A binder for this site had to cover a mixed surface of helix, strand and loop, where oily side chains lay beside charged groups and backbone atoms able to form hydrogen bonds. The chemical problem was to bury the nonpolar parts without crowding them or leaving polar groups unpaired. The target was a peptidase S24/S26A/S26B/S26C domain-containing protein from Alphaproteobacteria, possibly a single domain of it, and the binder was a helical minibinder of 79 residues. All structures and binding effects described here were predicted by computation, and none was measured in a laboratory.

Target sequence: MSVSPFPSRSWAFEFCCGFPSPADDWIEDAIDVSRLVVTNPAATFLWRASGDCMTPTILDGDYLVCDRSLAPVSGEVVVAVVDGEPTVKRLTYVAGRPALSHDNPRALPFTPDPQSEISIWGVVAWSLRAHRPNR

Starting binder sequence: HIEVDDEKVEKVWRVSRRVLRGEGPAKYSEPETLLGFALALLYANAFLAAKEEDKEFLKEQIRNILEMFPLVGEAVKNN

## Mutant 1: F57M

Phe57, in the binder's third helix, lay against the target's Ala42, Ala43 and Phe45. Replacing it with methionine left computed binding about the same, and the starting design was retained. Met57 still touched Ala42 and Phe45, though not Ala43, suggesting that a flexible nonpolar chain could do much of the ring's work.

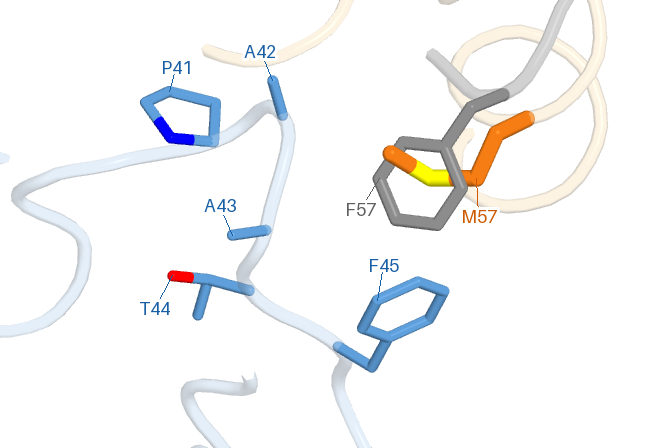
F57M beside target residues Pro41 to Phe45, with the old side chain in gray, the new one in orange and the target's residues in blue. Throughout, dashed lines are the polar contacts of just the one model drawn; the description keeps to bonds found in a majority of the models.

## Mutant 2: A38E

Ala38, in the binder's second helix, only grazed the target's Ser34. With glutamate there, the mutant ranked far lower than the starting design. No reliable binding arrangement emerged, perhaps because a space that suited a methyl group could not take a longer, charged side chain.

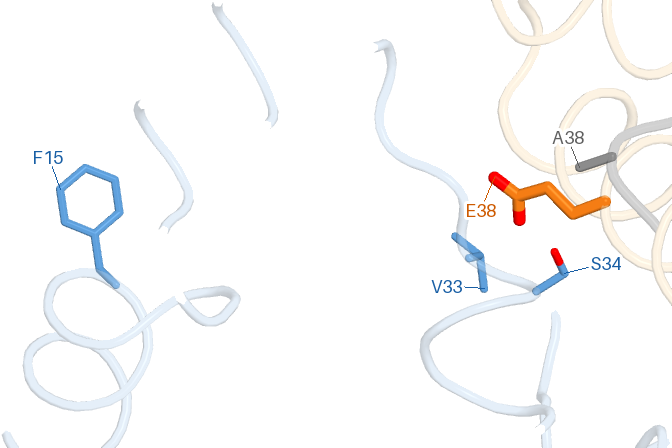
A38E with the target's Phe15, Val33 and Ser34.

## Mutant 3: E30Q+L39F

The binder's Glu30, in a loop, brushed the target's Asn134, while Leu39 in the second helix rested on the target's Leu46. This mutant came out ahead in the prediction and became the best design so far.

Gln30 packed against Asn134 and hydrogen-bonded to the backbone of the target's Arg135. Phe39 kept the Leu46 contact and also reached the target's Ser34, Val37, Val38 and Leu128, apparently filling a largely nonpolar patch more completely. Either substitution, or both, could have supplied the gain.

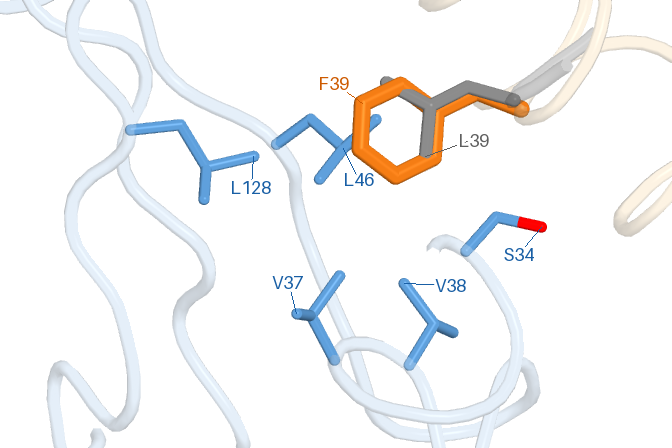
L39F with the target's Ser34, Val37, Val38, Leu46 and Leu128.

## Mutant 4: Y43Q+A46I

In the binder's second helix, Tyr43 touched the target's Val38, Pro41 and Leu46 and hydrogen-bonded to the backbone of Thr44. The binder's Ala46 also met Pro41. Computed binding fell far below that of the best design so far, and the complex could not be modelled with confidence. Glutamine may have failed to replace the ring's packing, or branched isoleucine may have crowded Pro41.

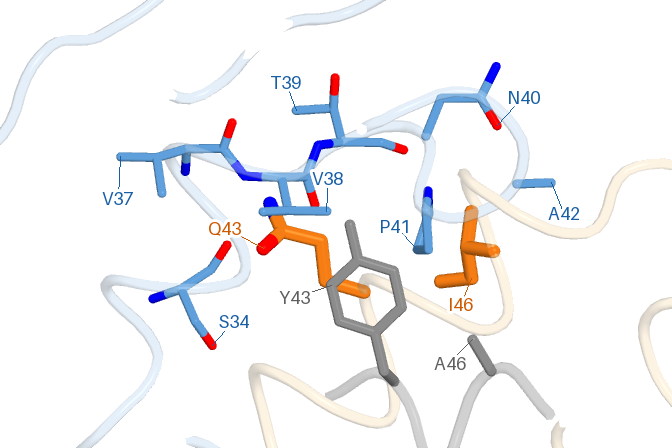
Y43Q+A46I laid onto the earlier design's pose, with the target's Ser34 and Val37 to Ala42.

## Mutant 5: L42D+N64L

The binder's Leu42 nestled among the target's Ser34, Arg35, Val38 and Pro41, and Asn64 in the third helix hydrogen-bonded to the backbone of the target's Leu46. The pair of substitutions ranked far lower and gave no dependable pose. Each had a plausible cost: aspartate put a charge where leucine had packed, and a leucine side chain could not make asparagine's hydrogen bond.

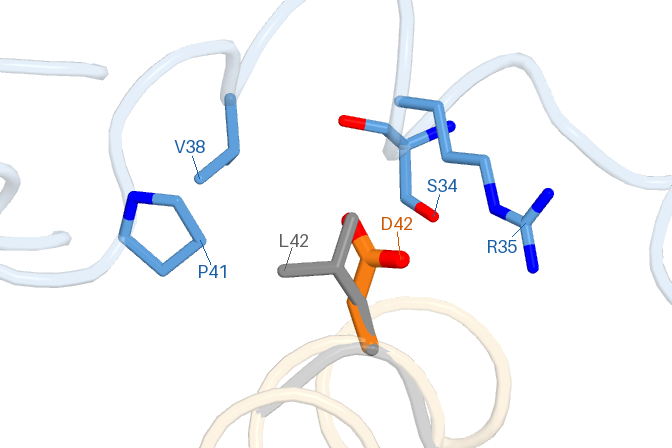
L42D laid onto the earlier design's pose, with the target's Ser34, Arg35, Val38 and Pro41.

## Mutant 6: L41M+Q61L

Leu41, in the binder's second helix, had no consistent contact with the target, whereas Gln61 in the third lay against the target's Phe45. The mutant came out far behind in the prediction, with its placement uncertain. Leucine might have fitted poorly beside Phe45, or methionine might have disturbed the binder's own packing, but the contacts did not settle the matter.

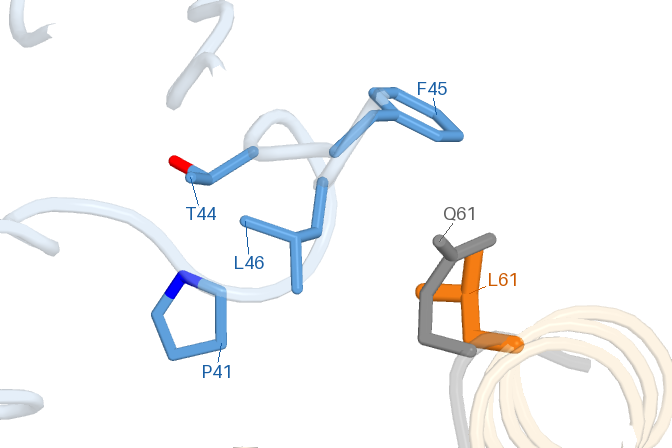
Q61L with the target's Pro41, Thr44, Phe45 and Leu46.

## Mutant 7: R17E+N45E

Neither Arg17 in the binder's first helix nor Asn45 in its second touched the target steadily. With glutamate at both positions, the modelled interaction became much stronger, and both substitutions were carried forward in the new best design so far.

Glu45 formed a salt bridge with the target's Arg35, while Glu17 made no lasting contact. Elsewhere, the binder's Leu20, Leu35 and Ala38 gained contacts with the target's Ile27, Val33 and Ala30, respectively. The salt bridge was the most direct explanation, although the charge reversal at position 17 could also have contributed.

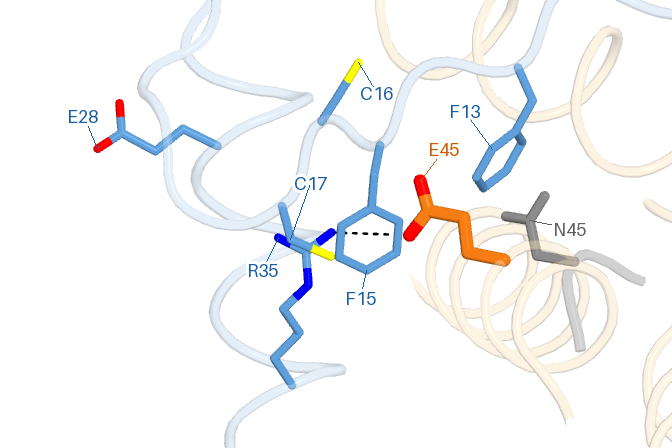
N45E with the target's Phe13, Phe15, Cys16, Cys17, Glu28 and Arg35.

## Mutant 8: E45P

This substitution put proline in place of the binder's Glu45, the partner of the target's Arg35. Computed binding went down sharply, and no convincing complex was found. Losing the salt bridge was probably only part of the cause, since earlier designs had adopted a pose with uncharged asparagine here. Proline lacks a backbone amide hydrogen and may have distorted the second helix.

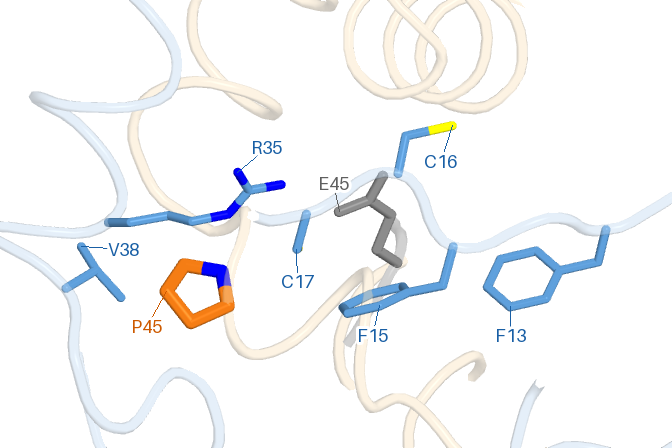
E45P laid onto the earlier design's pose, with the target's Phe13, Phe15, Cys16, Cys17, Arg35 and Val38.

## Mutant 9: Q61S

The binder's Gln61, which rested on the target's Phe45, was shortened to serine. The mutant ranked far higher and took over as the best design so far.

Ser61 still touched Phe45. Nearby, the binder's Phe57 gained contacts with the target's Phe45 and Trp121, and Leu58 reached the target's Ala42. The smaller side chain probably let the third helix settle more snugly, so the benefit appeared in its neighbours.

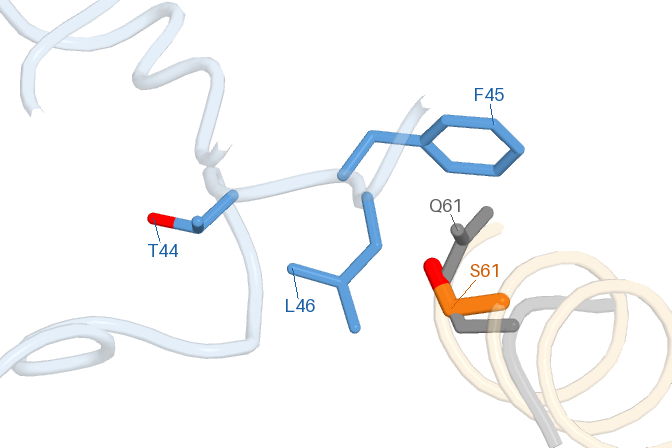
Q61S with the target's Thr44, Phe45 and Leu46.

## Mutant 10: S61M

Methionine next replaced the binder's Ser61, against the target's Phe45. The modelled interaction was much weaker than with serine.

Met61 reached the target's Leu46 as well as Phe45, and the binder's Glu32 gained a salt bridge with the target's Arg48. However, the binder's Leu20 lost the target's Ile27 and Ile31, and Leu34 lost Trp26. Extra bulk may have tilted the binder away from that target helix, in keeping with serine's advantage over glutamine.

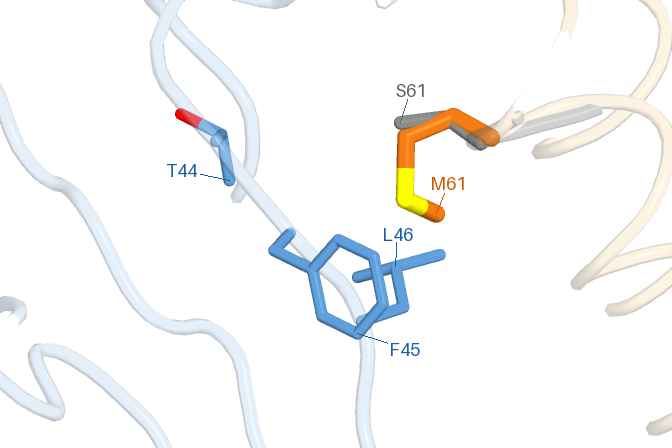
S61M with the target's Thr44, Phe45 and Leu46.

## Mutant 11: Y43E

The binder's Tyr43 covered the target's Val38 and Pro41 and hydrogen-bonded to the Thr44 backbone. Glutamate in its place left the mutant far behind in the prediction.

Glu43 retained only the Pro41 contact. The binder's Phe39 and Phe69 picked up the target's Val65 and Leu46, respectively, but its Leu20 and Leu34 again lost their hold on Trp26, Ile27 and Ile31. The site seemed to need tyrosine's pairing of a broad ring with a hydroxyl, which glutamine in mutant 4 had also lacked.

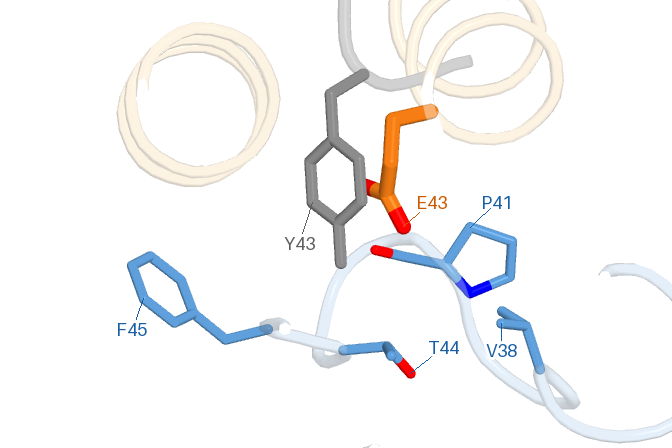
Y43E with the target's Val38, Pro41, Thr44 and Phe45.

## Mutant 12: L34R

Leu34, early in the binder's second helix, leaned on the target's Trp26. The arginine mutant ranked far lower and could not be placed reliably. Although arginine can stack on tryptophan, its length and charge probably made it a poor substitute for compact, nonpolar leucine here.

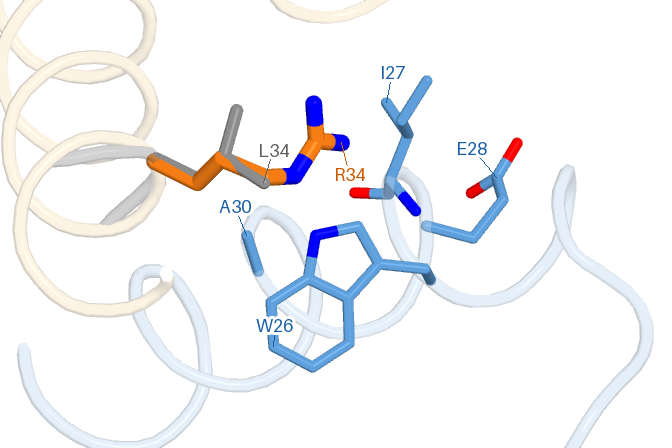
L34R laid onto the earlier design's pose, with the target's Trp26, Ile27, Glu28 and Ala30.

## Mutant 13: F39L+M68Y

The binder's Phe39 spanned the target's Ser34, Val37, Val38, Leu46 and Leu128, while Met68 in the third helix touched Leu46, Trp47, Arg48 and Tyr63. Computed binding dropped steeply, leaving no trustworthy pose. The return to leucine probably gave up packing, but the starting design had held a pose with Leu39. The rigid Tyr68 ring was therefore also suspect, though it was not tested alone.

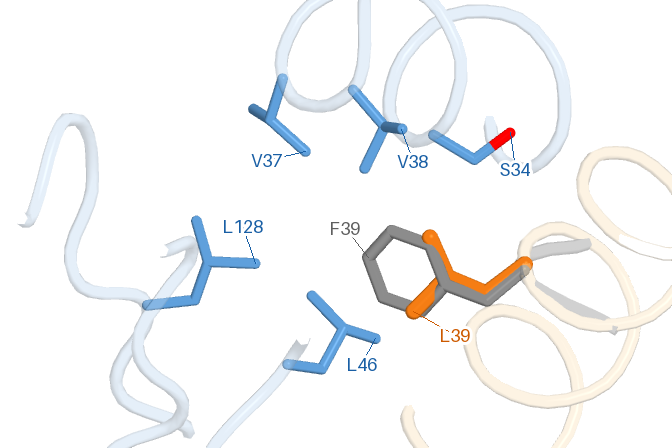
F39L laid onto the earlier design's pose, with the target's Ser34, Val37, Val38, Leu46 and Leu128.

## Mutant 14: P31I+A46K

Pro31, at the start of the binder's second helix, touched the target's Trp26, and Ala46 sat against the target's Pro41. The modelled interaction became far weaker, with no well-defined complex. Removing proline could have altered the helix's first turn, or lysine could have been too large at position 46. Crowding there would also fit mutant 4, but both mutants carried a second substitution.

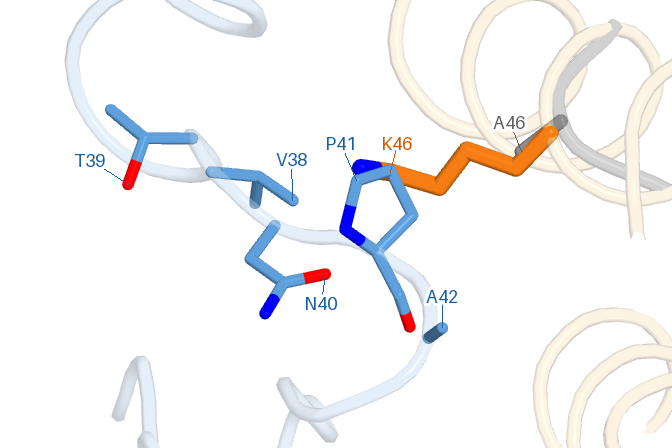
A46K laid onto the earlier design's pose, with the target's Val38 to Ala42.

## Mutant 15: L58H

Leu58, in the binder's third helix, lay on the target's Pro41 and Ala42. With histidine, the mutant came out far behind the best design so far.

His58 touched the same residues, and the backbone of the binder's Ala38 gained a hydrogen bond to the target's Ser34. Yet the binder's Leu20 and Leu34 parted from the target's Trp26, Ile27 and Ile31. The local contacts did not explain the decline, though a flat, polar ring may have shifted the whole binder.

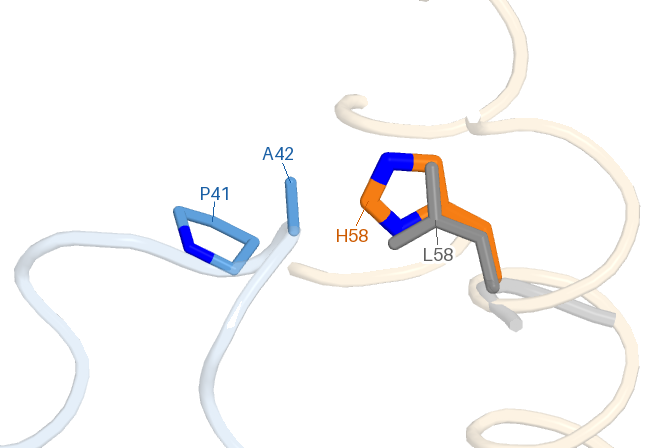
L58H with the target's Pro41 and Ala42.

## Mutant 16: L35W

Leu35, in the binder's second helix, fitted against the target's Val33 and Ser34. Tryptophan sent computed binding far down, and the binder's position became uncertain. The indole ring was probably too large for the space between the helices.

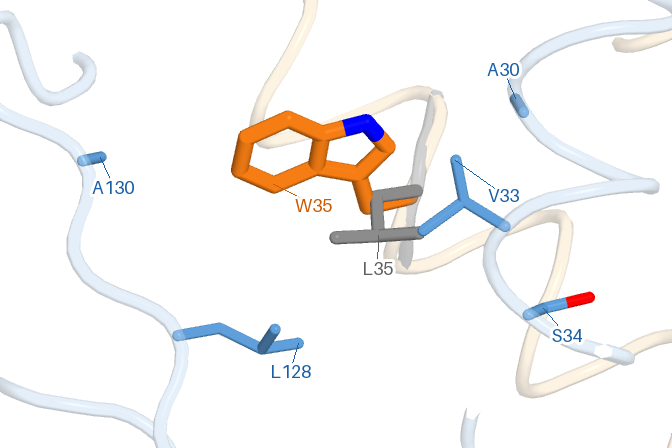
L35W laid onto the earlier design's pose, with the target's Ala30, Val33, Ser34, Leu128 and Ala130.

## The resulting design

The best design overall was mutant 9, carrying R17E+E30Q+L39F+N45E+Q61S. It ranked far higher than the starting design, and its interface was predicted with confidence.

Final binder sequence: HIEVDDEKVEKVWRVSERVLRGEGPAKYSQPETLLGFAFALLYAEAFLAAKEEDKEFLKESIRNILEMFPLVGEAVKNN

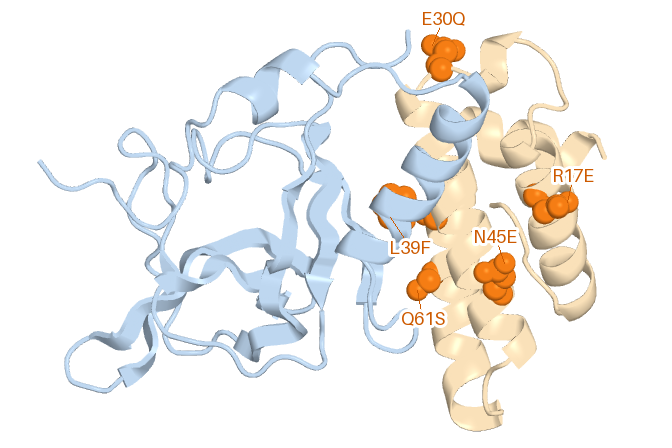
The final complex, with the target in pale blue, the binder in pale orange and the side chains that differ from the start as orange spheres.

The predictions favored a closely fitted, nonpolar face on the binder's second helix. Leucine suited position 34 against the target's Trp26 and position 35 against Val33, with small alanine at 38 and tyrosine at 43 to cover Val38 and Pro41 and bond to the Thr44 backbone. Phe39, facing the target's Leu46 and Leu128, and Glu45, paired with its Arg35, each arrived in a favorable double substitution.

On the binder's third helix, the predictions favored small serine at 61 beside the target's Phe45, leucine at 58, and phenylalanine or methionine at 57. The binder's Leu42, Ala46, Asn64 and Met68 seemed worth keeping, although they were changed only in pairs. Its Glu32 and Thr33, hydrogen-bonded to the target's Tyr63 and Asn134, were never varied.

The predictions disfavored charge at binder positions 34, 38 and 43, added bulk at 35 and 61, histidine at 58 and proline at 45. They also argued against winning a local contact at the expense of packing on the target's Trp26, Ile27 and Ile31.